The starting design is a 65-residue minibinder of three helices, modelled against a CRM domain-containing protein from Thermoprotei.

Target sequence: MSSEKEFRRKLERRDVNRIMSTEKAVIRIGVKGLTEGLLNEIKRQLNARGVIKIRVLKSVREKITEEDLKEFLRKINARIISRRGYVYLVAKT

Starting binder: PPLPSAPEVVRRIDEAKRETAKMKSKSAKERRAREVVQQLAPALRANPNLAIQAGLFLRMIAEEQ

Binder helix 1 lies beside target Asn47, Ala48, Lys92 and Thr93. Helix 2 meets the target's N-terminal helix around Phe7, while helix 3 spans that region and target Ile19, Glu23, Val51 and Ile81. All structures and outcomes here come from computer prediction, with nothing measured in the laboratory. Each mutant swaps binder residues in the template, meaning the best design so far.

## Mutant 1

Problem: Leu56 rests on target Leu11 and Ile81, and Leu58 on target Glu4 and Arg8. What do Leu56Lys and Leu58Gln do?

Solution: They are predicted to be very harmful, leaving no reliable binding pose. Polar replacements probably sacrifice hydrophobic packing, though neither swap is tested alone.

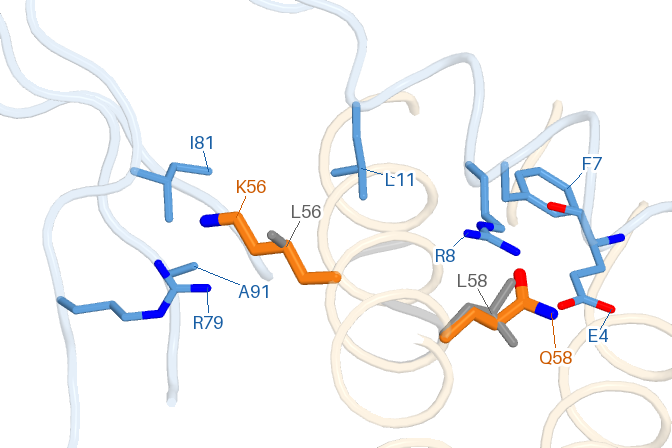
Leu56Lys and Leu58Gln overlaid on the template's pose, with old side chains gray, new ones orange, and target residues, including Arg8, Leu11 and Ile81, blue. Throughout, dashed lines are the polar contacts of just the one model drawn; the text counts only contacts that most of the models share.

## Mutant 2

Problem: Leu44 touches target Phe7, while Asn49 hydrogen-bonds to target Glu23 and the Val51 backbone. How do Leu44Ile and Asn49Glu fare?

Solution: The pair is predicted to destabilize the complex greatly, and the binder's placement becomes uncertain. Glutamate lacks asparagine's side-chain hydrogen-bond donor and may repel target Glu23.

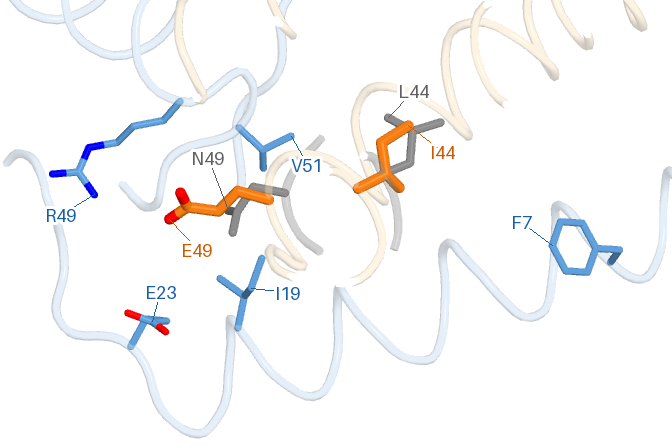
Asn49Glu and Leu44Ile with target Phe7, Glu23 and Val51.

## Mutant 3

Problem: Asp14 forms a salt bridge with target Lys92, and Leu44 leans on target Phe7. What follows from Asp14Glu with Leu44Met?

Solution: Strong destabilization is predicted. Glu14 touches Lys92 without the bridge, Met44 finds no steady partner, and Asn49 loses its packing against target Val51. The bridge may require the right reach as well as the right charge.

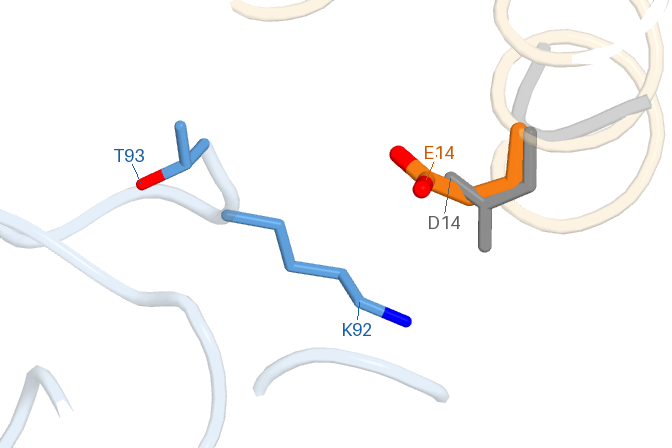
Asp14Glu beside target Lys92 and Thr93.

## Mutant 4

Problem: Ala51, on helix 3, sits against target Phe7 and Lys10. What does Ala51Ile do?

Solution: This swap is predicted to be very harmful, and no dependable pose emerges. Isoleucine branches next to the backbone and offers no polar group, either of which may suit this site poorly.

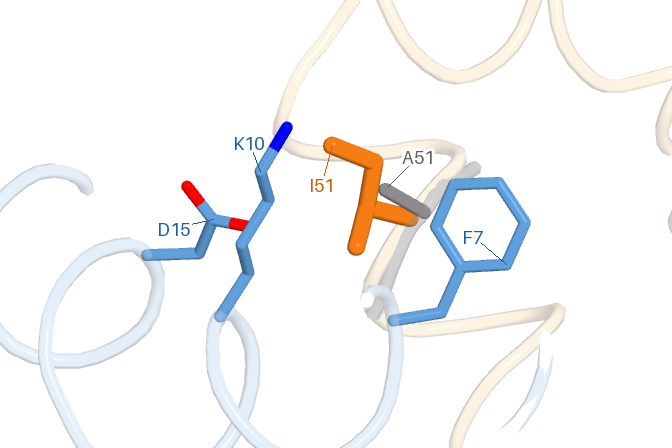
Ala51Ile with target Phe7, Lys10 and Asp15.

## Mutant 5

Problem: With Ala51 still against target Phe7 and Lys10, what about Ala51Arg?

Solution: It is predicted to be helpful and becomes the template. Arg51 forms a salt bridge with target Asp15, apparently outweighing its closeness to positive target Arg18 and some lost packing elsewhere. Size alone therefore seems not to explain the isoleucine result: a long, flexible side chain can reach a charged partner.

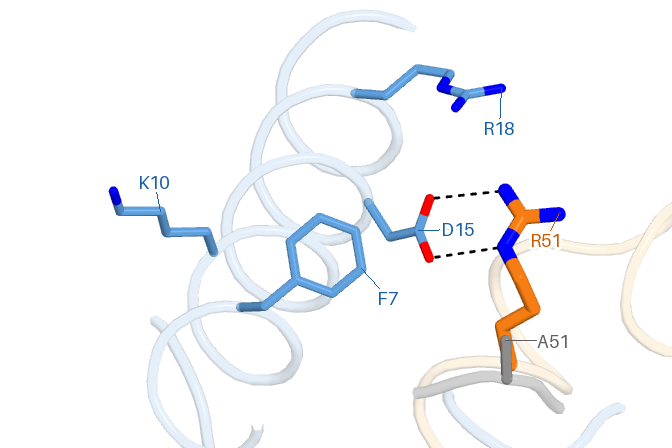
Ala51Arg with target Phe7, Lys10, Asp15 and Arg18.

## Mutant 6

Problem: Pro7 touches target Ala48, Val10 touches target Asn47, Lys17 bonds to the target's Thr93 backbone, and Gln53 grazes target Gly50, Val51, Ala91 and Lys92. What comes of Pro7Ala, Val10Ile, Lys17Arg and Gln53Glu?

Solution: Together they are predicted to be severely harmful. Without a trustworthy pose the cause is unclear, but three helix 1 contacts change at once, and Glu53 may bring charge too near backbone carbonyls.

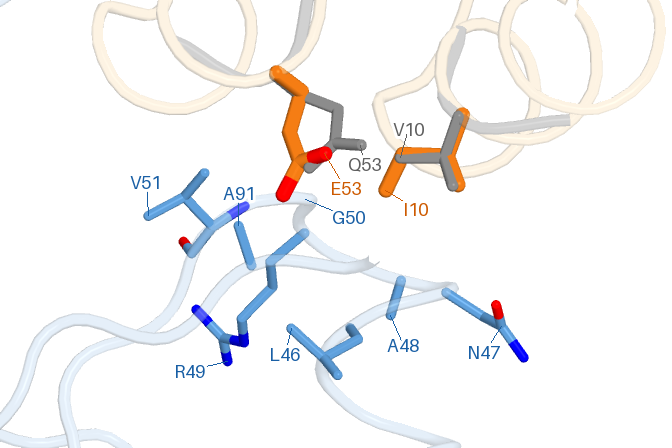
Val10Ile and Gln53Glu overlaid on the template's pose near target Asn47, Gly50 and Val51.

## Mutant 7

Problem: Ile52 lies against target Asp15, Val16 and Val51, while Ala62 has no lasting contact. How do Ile52Leu and Ala62Glu fare?

Solution: They are predicted to stabilize the complex, and both carry forward. Leu52 adds target Glu12 to its contacts, Glu62 meets target Lys5 and forms a salt bridge with target Arg8, and Asn49 gains a backbone-to-backbone hydrogen bond with target Val51. Better shape and charge matching may both contribute.

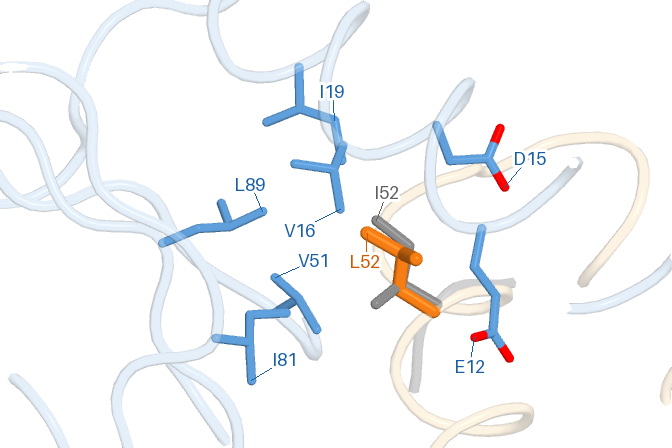
Ile52Leu among target Glu12, Asp15, Val16 and Val51.

## Mutant 8

Problem: Arg59 forms a salt bridge with target Glu12 but also lies against positive target Arg9. What does Arg59Met do?

Solution: It is predicted to be harmless, with no gain, so the template stays. Met59 settles on target Phe7, Lys10 and Leu11. New packing and relief from repulsion may offset losing both that bridge and the one from binder Glu63 to target Arg9.

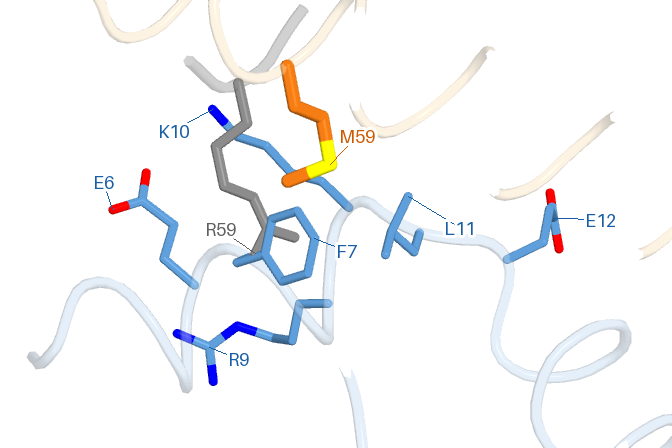
Arg59Met with target Phe7, Arg9, Leu11 and Glu12.

## Mutant 9

Problem: Asn49 bonds to target Glu23 and Val51, Leu52 nestles by target Val16 and Val51, Gln53 bonds to the target's Lys92 backbone, and Leu58 touches target Arg8. What happens with Asn49Tyr, Leu52Lys, Gln53Glu and Leu58Ile?

Solution: The set is predicted to destabilize the complex severely, and no credible pose remains. Lost amide hydrogen bonds and a lysine among valines are plausible causes.

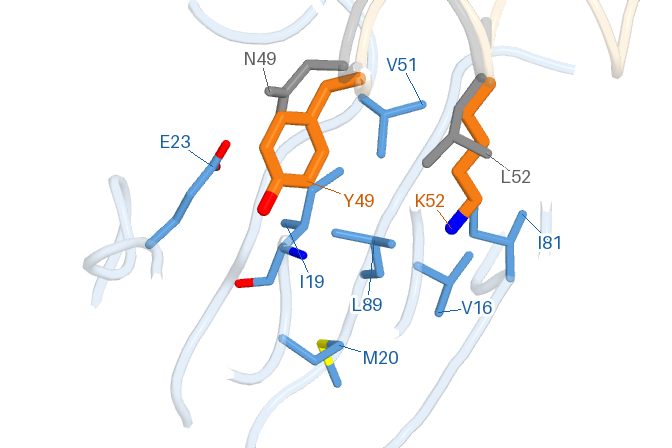
Asn49Tyr and Leu52Lys overlaid on the template's pose near target Val16, Glu23 and Val51.

## Mutant 10

Problem: Met60, late in helix 3, makes no consistent target contact. What is the effect of Met60Arg?

Solution: The swap is predicted to be harmless but is not kept. Arg60 only brushes target Thr93, so it probably has little to offer. The bridge from binder Glu63 to target Arg9 disappears again, suggesting that it matters little.

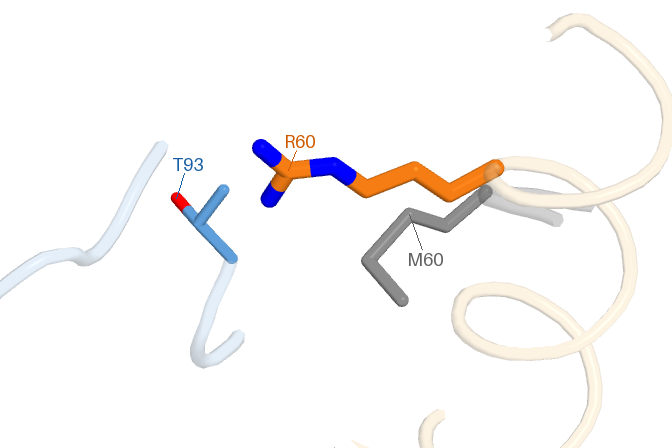
Met60Arg beside target Thr93.

## Mutant 11

Problem: Gln53 hydrogen-bonds to the backbone of target Lys92. What does the shorter amide of Gln53Asn do?

Solution: Predicted stability is about the same, and the template is unchanged. Asn53 rests on target Gly50, Leu52 trades target Asp15 for Ile81, and Asn49 loses its backbone-to-backbone bond. Gains and losses seem to cancel.

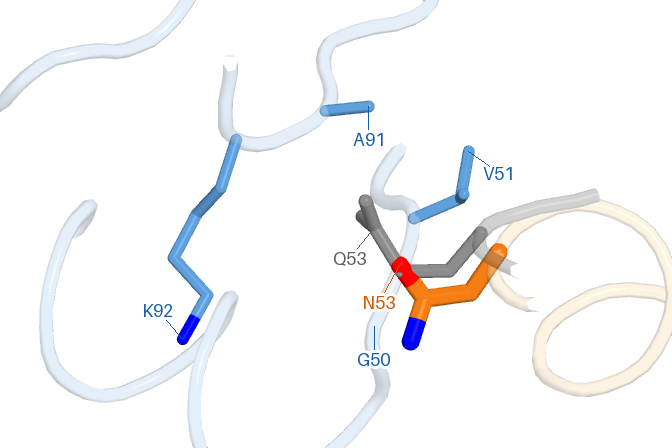
Gln53Asn with target Gly50, Val51 and Lys92.

## Mutant 12

Problem: Ala6 grazes target Ala48 and Arg49, Gln53 bonds to target Lys92, Gly55 skims target Glu12, and Leu56 touches target Ile81. How do Ala6Pro, Gln53Asn, Gly55Asn and Leu56Phe fare?

Solution: The combination is predicted to be helpful, and all four enter the template. Phe56 spreads across target Arg79, Ile81, Ala91, Lys92 and Thr93. Asn55 meets target Arg8 and Glu12, Asn53 meets target Gly50, and Pro6 stays peripheral. The broad ring plausibly covers the target's strands better, but no single swap can take the credit, and Gln53Asn alone is neutral.

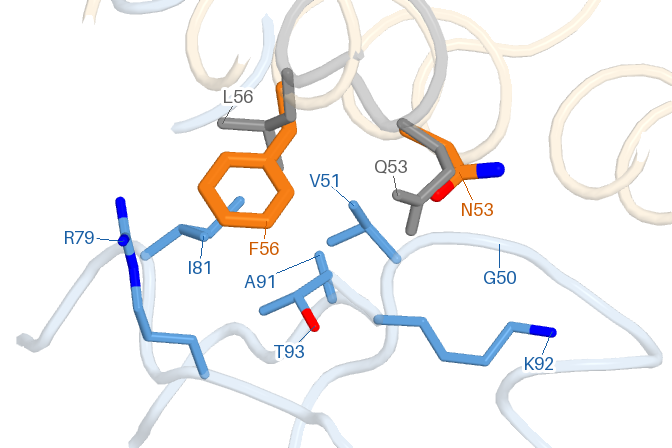
Leu56Phe and Gln53Asn with target Gly50, Arg79, Ile81 and Lys92.

## Mutant 13

Problem: Pro6 brushes target Ala48, and Pro48 rests on target Asp15 and Ile19. What do Pro6Gln and Pro48Ile do?

Solution: They are predicted to be harmless and are not adopted. Gln6 bonds to the target's Arg49 backbone and Ile48 also reaches target Arg18, but Leu52 loses target Glu12 and Val16. Gains at the rim may merely balance losses at the centre.

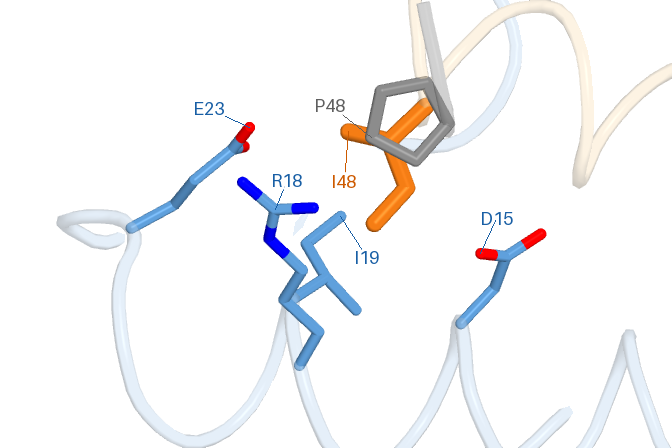
Pro48Ile with target Asp15, Arg18 and Ile19.

## Mutant 14

Problem: Asp14 pairs with target Lys92, Asn49 bonds to target Glu23 and Val51, Leu50 grazes target Arg49 and Gly50, and Asn53 touches that glycine. What follows from Asp14Lys, Asn49Ala, Leu50Gln and Asn53Asp?

Solution: A large destabilization is predicted. Gln50 stays marginal and Asp53 adds target Val51, but Lys14 has no steady partner and Ala49 makes none of the former hydrogen bonds. Losing two polar anchors is the likeliest explanation.

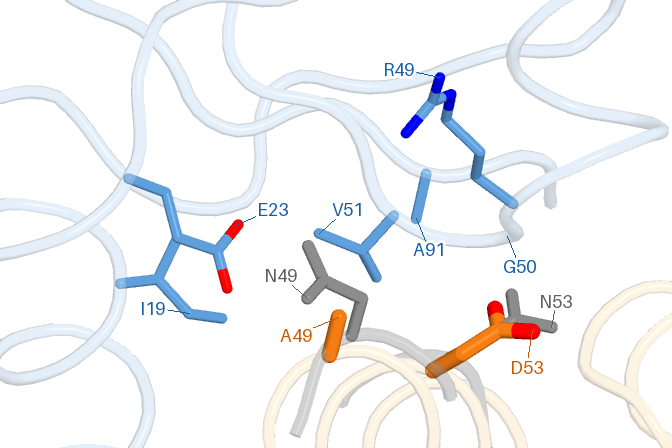
Asn49Ala and Asn53Asp with target Glu23, Gly50 and Val51.

## Mutant 15

Problem: Asp14 bridges to target Lys92, and Leu52 sits among target Glu12, Asp15, Val16, Ile19 and Val51. What about Asp14Ile with Leu52Met?

Solution: This pair is predicted to be very harmful. Met52 keeps similar packing, exchanging target Glu12 for Leu89, but Ile14 cannot form the salt bridge and Asn49 loses its backbone-to-backbone bond. Packing apparently cannot make up for those polar links.

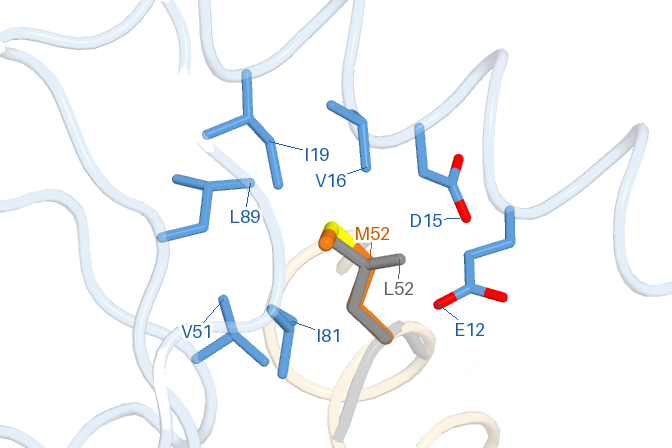
Leu52Met among target Val16, Ile19, Val51 and Leu89.

## Mutant 16

Problem: Val10 touches target Asn47, Asn55 touches target Arg8 and Glu12, Phe56 covers the patch around target Ile81, and Leu58 meets target Arg8. How do Val10Ile, Asn55Phe, Phe56Tyr and Leu58Met fare?

Solution: They are predicted to destabilize the complex greatly. Ile10 and Phe55 gain neighbours and Met58 keeps its own, yet Tyr56 retains only Ile81, and Asn49 loses its backbone-to-backbone bond. The added hydroxyl may displace the ring, although the other swaps could share the blame.

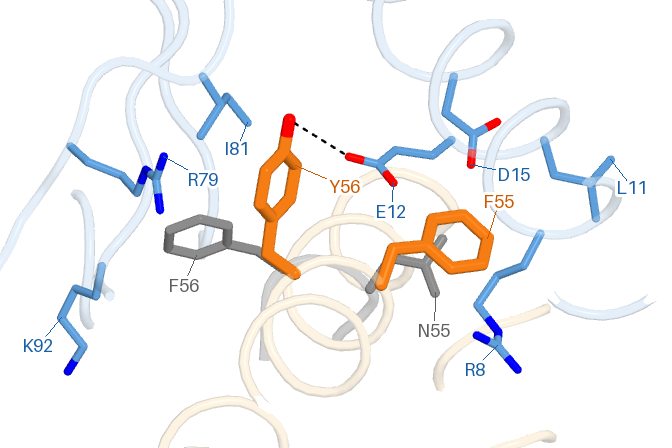
Phe56Tyr and Asn55Phe with target Arg8, Glu12, Arg79 and Ile81.

## Mutant 17

Problem: Arg34, on helix 2, forms a salt bridge with target Glu4, and Asn53 rests on target Gly50. What do Arg34Lys and Asn53Trp do?

Solution: The swaps are predicted to be strongly harmful. Lys34 keeps the bridge and Trp53 adds target Val51, Ala91 and Lys92. However, Pro48 leaves target Asp15 and Asn49 loses its backbone-to-backbone bond, suggesting that the bulky indole shifts helix 3.

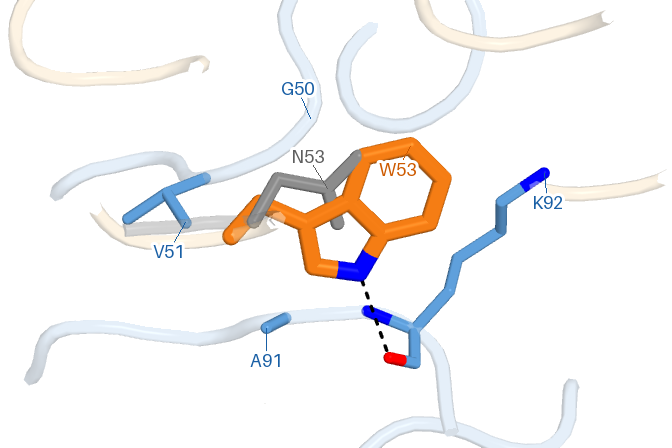
Asn53Trp with target Gly50, Val51, Ala91 and Lys92.

## Mutant 18

Problem: Asp14 pairs with target Lys92, Pro48 and Leu52 share target Asp15 and Ile19, and Leu58 touches target Arg8. What comes of Asp14Gln, Pro48Tyr, Leu52Asn and Leu58Trp?

Solution: Severe destabilization is predicted, and the binder cannot be placed with confidence. Removing a charge, making a central leucine polar and adding two large aromatics could each contribute.

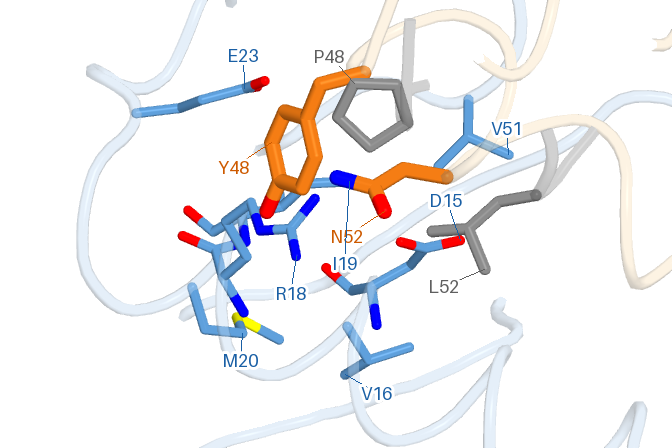
Leu52Asn and Pro48Tyr overlaid on the template's pose near target Asp15, Val16 and Ile19.

## Mutant 19

Problem: Pro6 skims target Ala48, Asn55 touches target Arg8 and Glu12, Arg59 bridges to that glutamate, and Glu62 to that arginine. What happens with Pro6Glu, Asn55Trp, Arg59Asn and Glu62Trp?

Solution: The set is predicted to be very harmful. Glu6 stays peripheral and both tryptophans touch target Arg8, but Asn59 has no steady contact. Both salt bridges vanish, as does the bond from Asn49 to target Glu23. Since Arg59Met is tolerated, added bulk or the loss of Glu62 may matter more than losing Arg59.

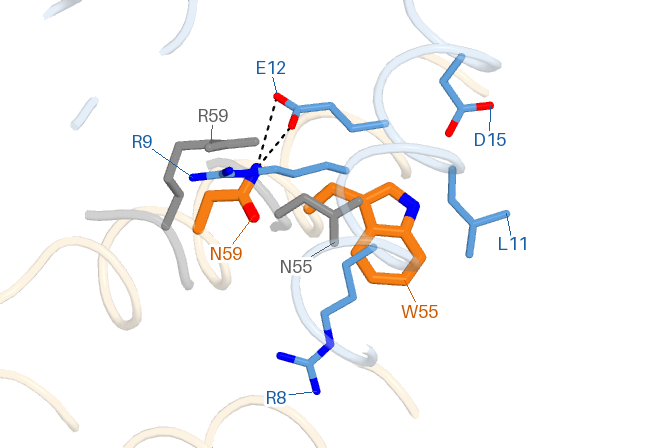
Asn55Trp and Arg59Asn with target Arg8, Arg9 and Glu12.

## The design and its lessons

The best design is mutant 12, predicted to form a far more stable complex than the start. It carries Ala6Pro, Ala51Arg, Ile52Leu, Gln53Asn, Gly55Asn, Leu56Phe and Ala62Glu.

Final binder: PPLPSPPEVVRRIDEAKRETAKMKSKSAKERRAREVVQQLAPALRANPNLRLNANFFLRMIEEEQ

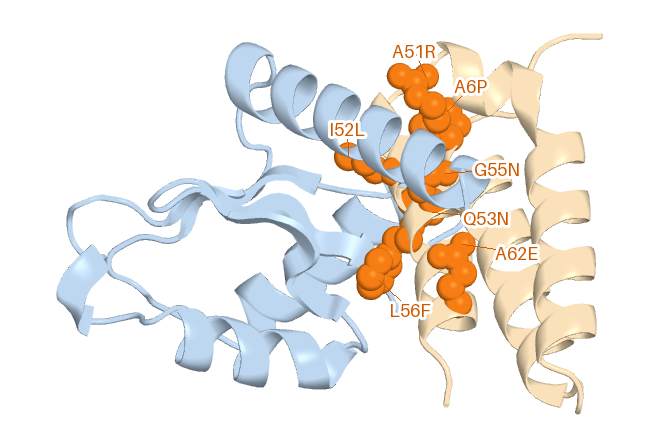
The final complex, with the target pale blue, the binder pale orange and side chains that differ from the start as orange spheres.

The predictions favor an interface carried mainly by binder helix 3, with leucine at 52 against target Val16, Ile19 and Val51, and phenylalanine at 56 over the strands around target Ile81. Around this packing they favor well-placed polar partners: Asn49 for target Glu23 and the Val51 backbone, Arg51 for target Asp15, Glu62 for target Arg8 and, from helix 1, Asp14 for target Lys92. Binder position 53 accepts either amide, and positions 6, 48, 59 and 60 tolerate some change.

The predictions disfavor isoleucine at 51. With less certainty, because these swaps come in groups, they also disfavor replacing Asp14 or Asn49, putting polar groups at 52 or 56, an acid at 53, or large aromatics at 53 or 55. Extra contact seems useful only when the central packing and polar anchors stay in place.